The target is a YdhG-like domain-containing protein from Actinomycetes.

Target sequence: MGTVTDYLAAIDDAGRRAALTRVIDLARQVVPDAEEGMGYGMPALRHRGKPLVAVVWAAKHLSVFPFSSAVVDAVAGDLDGFSLSKGTIRFTEDRPVPDAVVARLVRLRADEIEGRR

Starting antibody Fv, with heavy (H:) and light (L:) chains each numbered sequentially and target residues left unprefixed: VH: DVQLQESGPSLVKPSQTLSLTCSVTGDSVSSGVWSWIRKFPGNRLEYMGYVDNSGKTQYNPSLKSRISITRDTSKNQYYLDLNSVTTEDTATYYCANLFKGYWGQGTLVTVSA VL: DIVLTQSPATLSVTPGNSVSLSCRASQSVLDFLHWYQQKSHESPRLLIKFADDAMSGIPSRFSGSGSGTDFTLSINSVETEDFGMYFCQQSGEDTQTFGGGTKLEIK

This is the structural model for those sequences.
């Protein structure tokens, strides 16, 4: 039983659920020992006691939260046409964040947590 | 639809324990994150803490020595215990699921001799 | 703790006009800034989460913007039902905090 698993299971719309689940599945492939917990008041994957990544749906978009403005900045060049802010990458079911970009942002955040670059 | 309702005493004496119940309908306390918030006279809001779907808690450090948040999934309720109250604990207490935006009506608790 | 400073404390407006409410954080909260409305004798109502994500059922005249330390709630064409208190809340660290509020009142 986990916070992220419960959040995803509660999503009624199958397309939203699948899109967010895909991001979480990729994150687990990059950081296999990530634990489910809370990050800044929301369900999140955690690594070494720090928030790693979270996903959220809203009425008009989906979001990935890497918990780092530096990580968003680092991948921004691969996300032309996506809506970004300091801590958020927004996407839609029709235009998902590419798998390679998801994997890279999770690796970058894990490196920050581990004290690497 | 989801409803949260606080219940408990409206008057508590200093040094006693303030105990409140949040009854939840339309959603399960075994799923998600359930919080207590209070609003002091003068409109200042304070986050007190939460209990999550696994029963883990997180408390505001300013309250950590005095606060306990627990739940009873069979009754679909969760609880606040605040020990050793003073008049500074007089406030309107809300139960809430902040992430989903659910709030109870709030209950005024006065701490007075 | 992260201090959230809301300004102005009171904002008087004639219905039909547009307003902007400010929330400034003492340190970066990334996008983890949320907006609430609280009318007299009601519980807080979550309007906007994560700086700009309007909750389901919130009128389109409400919008949020900002990131980091400076955040704005905008209400285009204020309606009489919009008067009340507005609070910002941050979840950018473990100890969450609320701003002191802005009272929106009829001019």
């Amino acid at each position: 039983m986990g916070t992220v698993t419960d959040y995803l299971a509660a999503i009624d719309d199958a397309g939203r659920r699948a899109a967010l689940t895909r991001v979480i599945d990729l994150a687990r492939q990059v950081v296999p020992d990530a634990e489910e917990g809370m990050g800044y008041g929301m369900p999140a994957l955690r690594h070494r006691g720090k928030p790693l990544v979270a996903v959220v749906w809203a009425a008009k978009h989906l979001s990935v939260f890497p918990f780092s403005s530096a990580v968003v900045d680092a991948v921004a060049g691969d996300l032309d046409g996506f809506s970004l802010s300091k801590g958020t990458i927004r996407f839609t079911e029709d235009r998902p964040v590419p798998d390679a970009v998801v994997a890279r942002l999770v690796r970058l955040r894990a490196d920050e947590i581990e004290g690497r670059r | 639809d989801v409803q949260l309702q606080e219940s408990g005493p409206s008057l508590v004496k200093p040094s006693q324990t303030l105990s409140l119940t949040c009854s939840v309908t339309g959603d399960s306390v075994s799923s998600g994150v359930w919080s207590w918030i209070r609003k002091f006279p003068g409109n200042r809001l304070e986050y007190m803490g939460y209990v999550d779907n696994s029963g883990k808690t997180q408390y505001n450090p300013s309250l950590k020595s005095r606060i306990s948040i627990t739940r009873d999934t069979s009754k679909n309720q969760y609880y606040l215990d605040l020990n050793s109250v003073t008049t500074e604990d007089t406030a309107t207490y809300y139960c809430a699921n902040l992430f989903k935006g659910y709030w109870g009506q709030g209950t005024l608790v006065t701490v007075s001799a | 703790d992260i201090v959230l400073t809301q300004s102005p404390a009171t904002l008087s407006v004639t219905p039909g006009n547009s307003v902007s409410l400010s929330c400034r954080a003492s340190q970066s909260v990334l996008d983890f800034l949320h907006w609430y409305q609280q009318k007299s004798h009601e519980s807080p109502r979550l309007l906007i989460k994560f700086a700009d994500d309007a909750m389901s059922g919130i009128p389109s005249r409400f919008s949020g913007s900002g990131s980091g330390t400076d955040f704005t709630l905008s209400i285009n064409s204020v309606e009489t039902e919009d008067f009340g208190m507005y609070f910002c809340q941050q979840s950018g660290e473990d100890t969450q905090t609320f701003g002191g509020g802005t009272k929106l009142e009829i001019k």

All structures and effects here come from comparing computed models, and none is measured.

## Round 1: H:S31Y

H:Ser31, in CDR-H1, only grazes Asp6 on a target helix. Replacing it with tyrosine is predicted to be neutral, so the working design is unchanged. The ring packs against Asp6, but H:Asn53 loses its hydrogen bond to that residue, and the two effects may cancel.

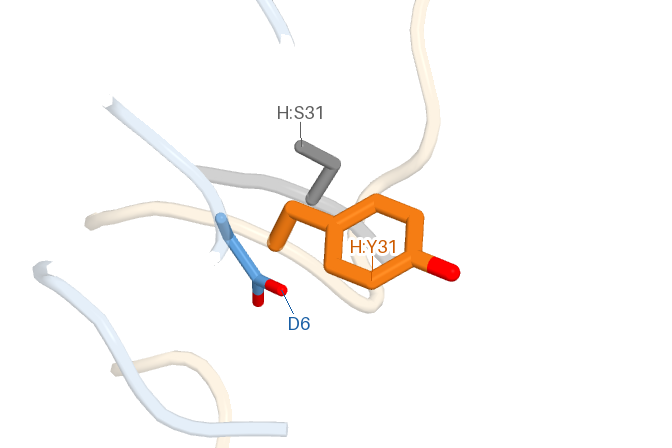
H:S31Y beside Asp6, with the old side chain in gray, the new one in orange and target residues in blue. Only one of the repeated predictions is pictured each time, with dashes for its possible hydrogen bonds; the text goes by what most predictions agree on, which may be fewer bonds.

## Round 2: H:V33T

H:Val33, also in CDR-H1, packs against Met38 on a target strand. With threonine, predicted affinity is higher, and the mutation is kept. H:Thr33 only brushes Met38 and Gly41. Elsewhere, L:Leu30 gains packing on Ser69, while hydrogen bonds from H:Asn53 to Asp6 and from L:Ser91 to the Tyr40 backbone disappear. These contacts do not readily explain the gain.

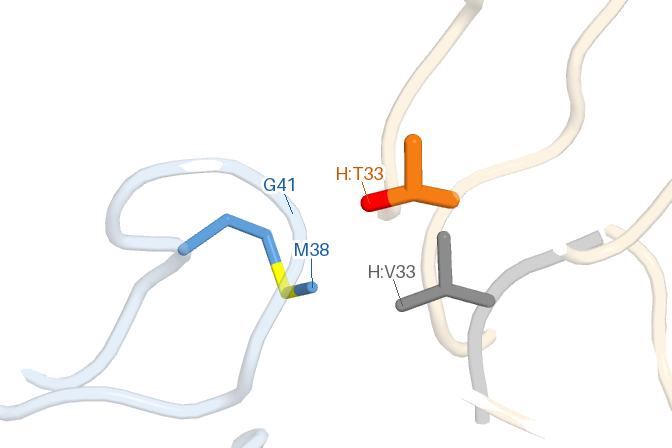
H:V33T with Met38 and Gly41.

## Round 3: H:N53S

H:Asn53, in CDR-H2, rests on Thr3 in the target's N-terminal helix. Serine is predicted to diminish binding sharply and is dropped. It barely reaches Met1, Gly2, Thr3 and Asp6. L:Ser91 regains its hydrogen bond, but L:Leu30 leaves Ser69. Serine is probably too short to reproduce the packing on Thr3.

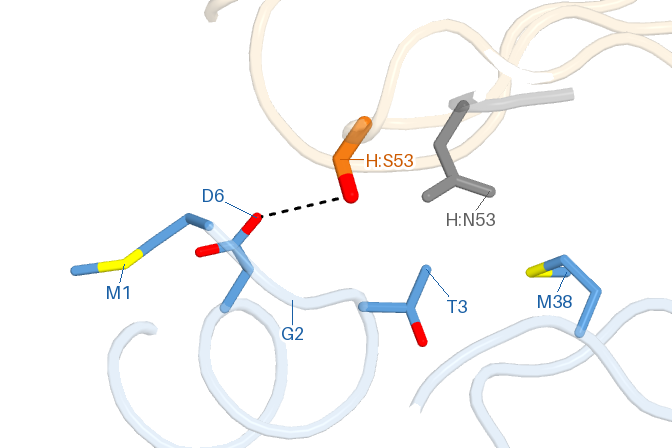
H:N53S with Met1, Gly2, Thr3, Asp6 and Met38.

## Round 4: L:F32A

L:Phe32, in CDR-L1, lies against a hydrophobic patch formed by Tyr40, Met42, Phe65 and Phe67. Alanine is computed to be unfavorable, and phenylalanine stays. Of that patch, L:Ala32 retains only Tyr40. Neighbors loosen too, with L:Phe50 losing Val56 and L:Leu30 losing Ser69. Removing the ring likely leaves much of this greasy surface uncovered.

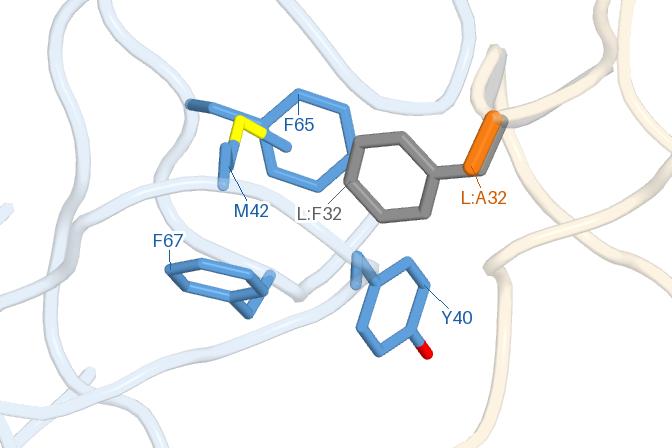
L:F32A with Tyr40, Met42, Phe65 and Phe67.

## Round 5: H:S31D + L:L30V

H:Ser31 sits at the edge of Asp6, while L:Leu30, in CDR-L1, packs on Phe67, Ser69 and Gly87. Predicted affinity is far lower for the pair, which is discarded. No reliable binding arrangement emerges. Aspartate could repel Asp6 and valine could fall short of the leucine's partners, but the two effects cannot be separated.

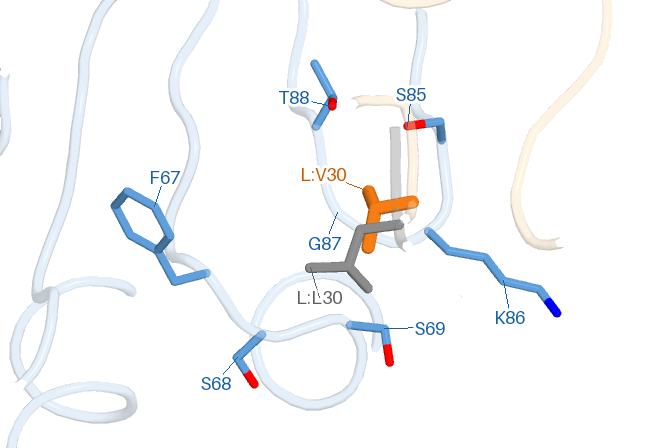
L:L30V with Phe67, Ser68, Ser69 and the Ser85–Thr88 loop.

## Round 6: L:D31A + L:D53A

L:Asp31, in CDR-L1, hydrogen-bonds to Ser85, Thr88 and the backbone of Gly87 and Thr88. L:Asp53, in CDR-L2, packs on Ala58 and hydrogen-bonds to His61. The double mutation is predicted to be strongly deleterious and is set aside. L:Ala31 makes only a backbone-to-backbone hydrogen bond with Lys86, and L:Ala53 scarcely touches its former partners. Losing polar anchors is a plausible cause, though each site's share is unknown.

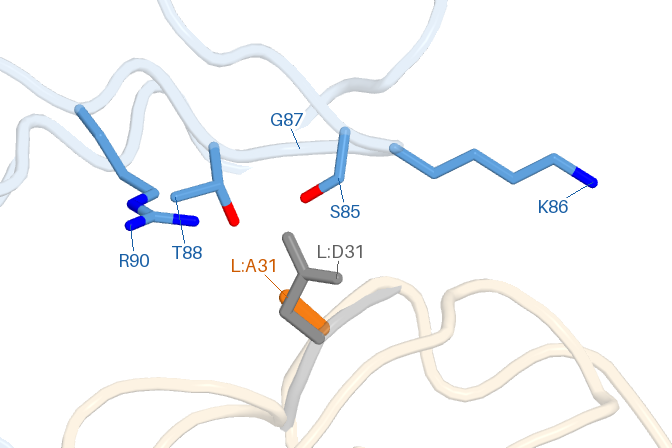
L:D31A with the Ser85–Thr88 loop and Arg90.

## Round 7: L:F50Y + L:G92F

L:Phe50, in CDR-L2, covers the strand residues Met42, Val56 and Phe65. L:Gly92, in CDR-L3, just skims Tyr40. Together the mutations are computed to be highly unfavorable, and neither is retained. The modelled complex is too uncertain to assign contacts. A hydroxyl on a hydrophobic surface or a ring where glycine sat could each be responsible.

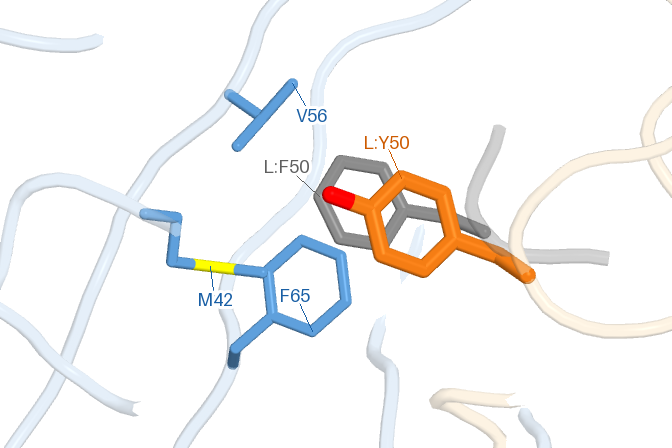
L:F50Y with Met42, Val56 and Phe65.

## Round 8: H:S30A + L:D31T

H:Ser30, in CDR-H1, has no consistent target contact, whereas L:Asp31 hydrogen-bonds along the Ser85–Thr88 loop. This pair is predicted to boost binding, and both mutations enter the working design.

H:Ala30 still makes no lasting contact, and L:Thr31 hydrogen-bonds only to Thr88. L:Leu30 trades Ser69 for Lys86, and the framework residue L:Ser67 loses its hydrogen bond to the Lys86 backbone. A neutral threonine may be easier to bury than a carboxylate, but neither mutation is tested alone.

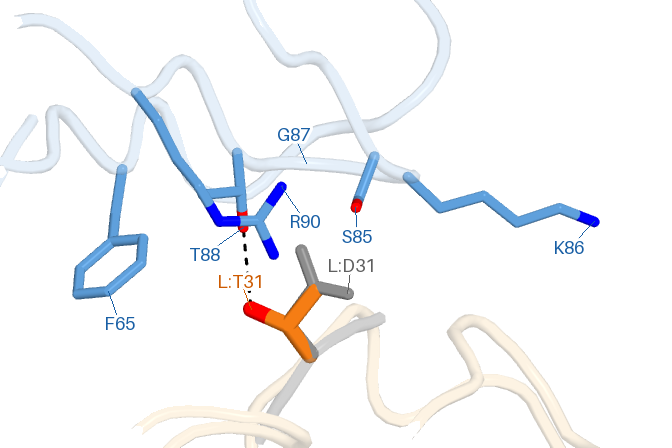
L:D31T with Phe65, the Ser85–Thr88 loop and Arg90.

## Round 9: L:F32V

L:Phe32 still spans Tyr40, Met42, Phe65 and Phe67. Valine gives much lower predicted affinity and is not adopted. It reaches Tyr40 and Met42 but neither target phenylalanine. New contacts from L:Leu30 to Tyr40 and from H:Asn53 to Asp6 do not compensate. As with alanine, hydrophobicity without the ring's reach seems insufficient.

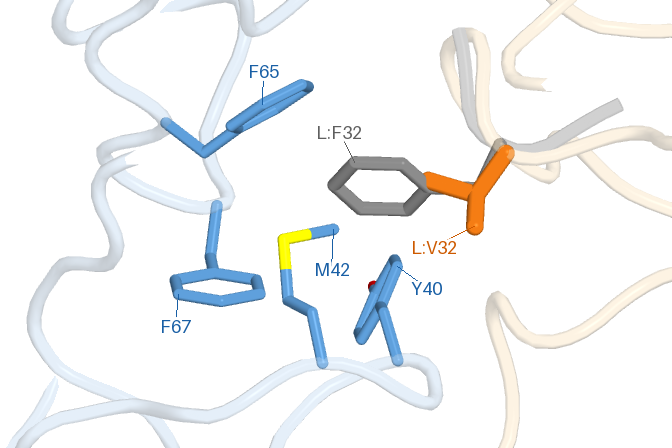
L:F32V with Tyr40, Met42, Phe65 and Phe67.

## Round 10: L:G92L

L:Gly92 makes only glancing contact with Tyr40 in a target loop. Leucine is predicted to diminish binding greatly, so glycine remains. As with the pair containing L:G92F, the model finds no dependable placement on the target. There may be no room for a bulky side chain, or CDR-L3 may need glycine's backbone freedom.

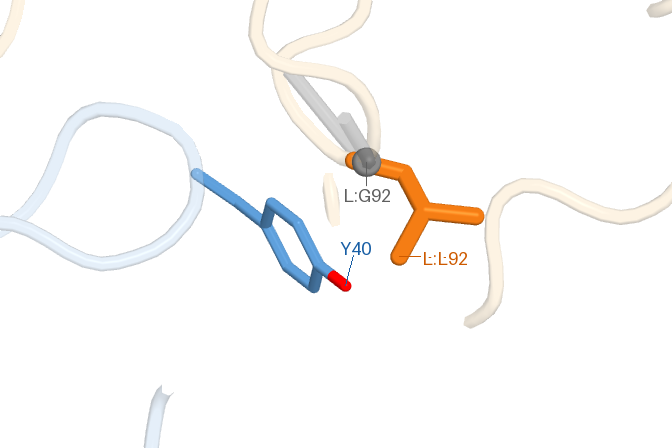
L:G92L beside Tyr40.

## Round 11: H:N53S + L:F50M

In the current model H:Asn53 lightly touches Met1, Gly2, Thr3 and Asp6, and L:Phe50 packs on Met42, Val56 and Phe65. The combination is computed to be very unfavorable, and the working design stands. H:Ser53 hydrogen-bonds to Asp6 and the Thr3 backbone, while L:Met50 holds Met42 and Phe65 but loses Val56. Since H:N53S alone already carries a large predicted penalty, methionine's own effect is unclear.

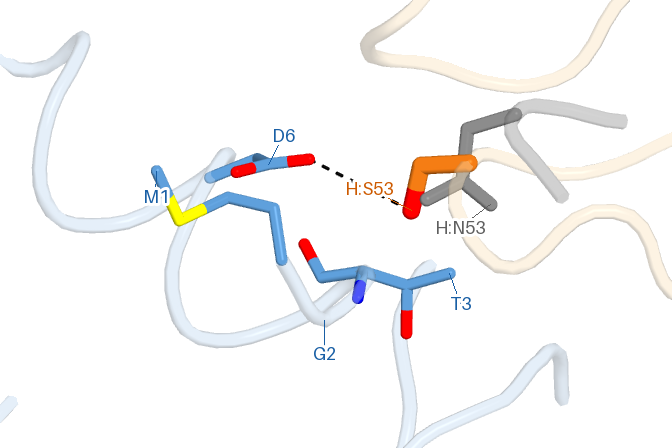
H:N53S with Met1, Gly2, Thr3 and Asp6.

## Round 12: L:L30M

L:Leu30 now sits against Phe67, Lys86 and Gly87, all in target loops. Methionine is predicted to be beneficial and is carried forward. It keeps those partners and adds Ser68, while the neighboring L:Thr31 gains packing on Thr88. The longer, unbranched side chain probably fits better between the loops.

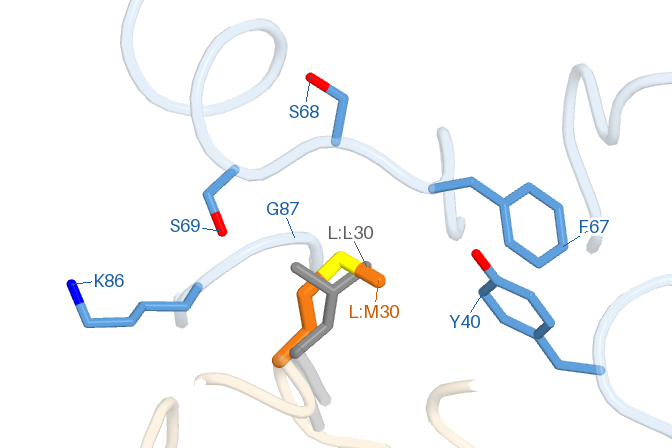
L:L30M with Tyr40, Phe67, Ser68, Ser69, Lys86 and Gly87.

## Round 13: L:S91D

L:Ser91, in CDR-L3, is barely in contact with Tyr40. With aspartate, predicted affinity is far lower, and serine is retained. L:Asp91 packs on Tyr40 and Gly41, but L:Met30 loses Lys86, L:Thr31 its packing on Thr88, and L:Asp53 its packing on Ala58. Burying a charge against this uncharged loop may be costly and may shift the light chain.

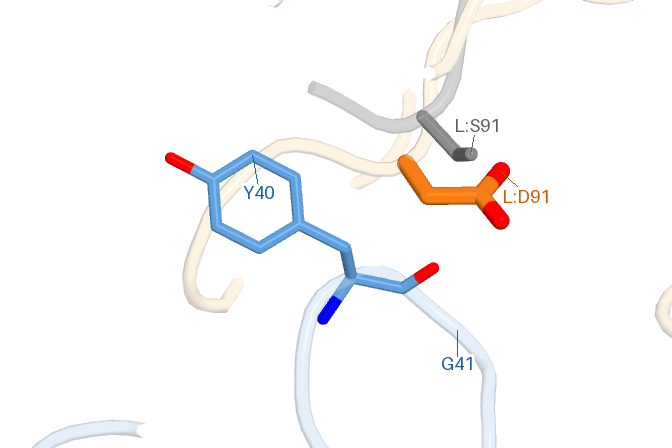
L:S91D with Tyr40 and Gly41.

## Round 14: H:S31K

H:Ser31 remains only marginally in touch with Asp6. Lysine leaves predicted affinity about the same and is not taken up. It forms a salt bridge with Asp6, but an exposed ion pair often gains little over contact with water. Together with the tyrosine result, this suggests a peripheral position.

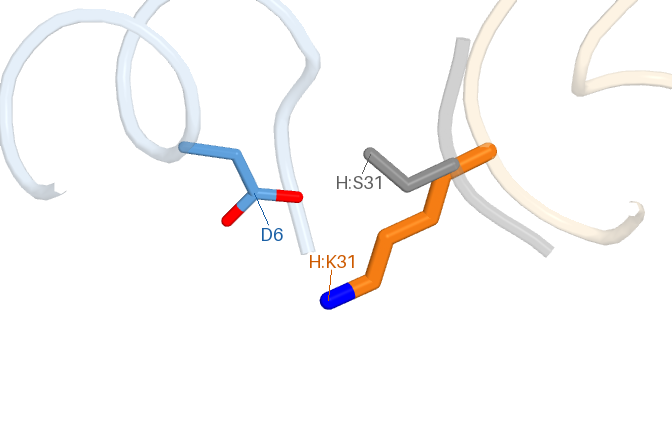
H:S31K beside Asp6.

## Round 15: H:G32N + H:N53S

H:Gly32, in CDR-H1, grazes Met38, and H:Asn53 packs on Thr3. The pair is predicted to be severely deleterious and is rejected. H:Asn32 finds no stable partner, and H:Ser53 hydrogen-bonds to Asp6 instead of packing on Thr3. H:Thr33 and H:Tyr50 gain packing on Met38, without rescuing the design. H:N53S may account for the drop, leaving the effect of H:G32N unresolved.

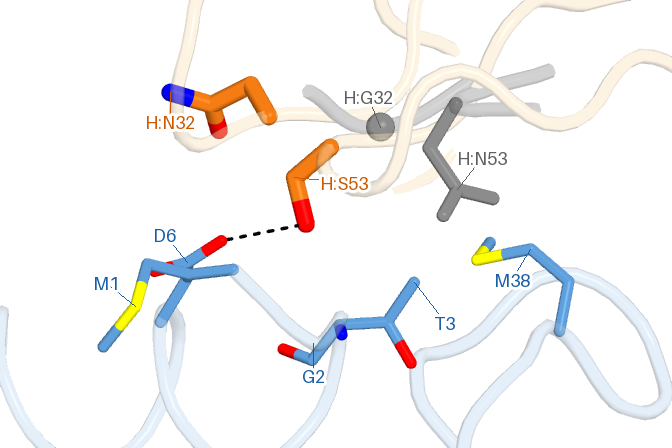
H:G32N + H:N53S with Met1, Gly2, Thr3, Asp6 and Met38.

## Round 16: L:F32L

L:Phe32 continues to contact Tyr40, Met42, Phe65 and Phe67. Leucine is predicted to diminish binding substantially, and the working design keeps the ring. L:Leu32 holds the patch except for Phe67, while L:Met30 gains Tyr40 but loses Ser68. Every aliphatic replacement tried misses Phe67, suggesting that the ring's reach and flat shape matter. The contacts do not explain why alanine's predicted penalty, in an earlier background, is milder.

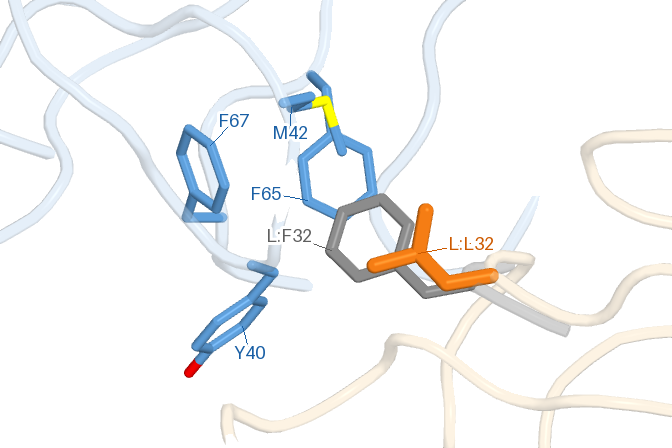
L:F32L with Tyr40, Met42, Phe65 and Phe67.

## What the predictions favor

The best design carries H:S30A + H:V33T + L:L30M + L:D31T. Its modelled interface is confident, and its predicted affinity is much higher than that of the starting Fv.

Final sequence: VH: DVQLQESGPSLVKPSQTLSLTCSVTGDSVASGTWSWIRKFPGNRLEYMGYVDNSGKTQYNPSLKSRISITRDTSKNQYYLDLNSVTTEDTATYYCANLFKGYWGQGTLVTVSA VL: DIVLTQSPATLSVTPGNSVSLSCRASQSVMTFLHWYQQKSHESPRLLIKFADDAMSGIPSRFSGSGSGTDFTLSINSVETEDFGMYFCQQSGEDTQTFGGGTKLEIK

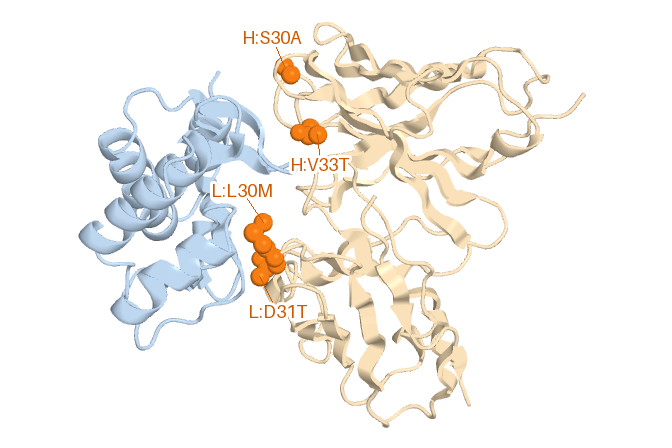
The final complex, with the target in pale blue, the binder in pale orange and the mutated side chains as orange spheres.

The predictions favor aromatic coverage of the hydrophobic surface around Met42. L:Phe32 spans Tyr40, Met42, Phe65 and Phe67, and has the clearest support. L:Phe50 covers Met42, Val56 and Phe65 but is changed only in pairs. H:Phe99, in CDR-H3, covers Tyr7, Met42, Pro43 and Val56 and is never varied.

Around this core, the models favor a long, flexible hydrophobe at L:30 and asparagine at H:53 against Thr3. They prefer threonine to valine at H:33 and accept it at L:31 beside Thr88. The design also retains a salt bridge from L:Asp52 to Arg90 and a hydrogen bond from L:Asp53 to His61, though neither is tested alone.

The changes to avoid, by these predictions, are smaller aliphatic residues at L:32, serine at H:53, aspartate at L:91 and bulk at L:92. Extra contact between H:31 and Asp6 brings no computed gain.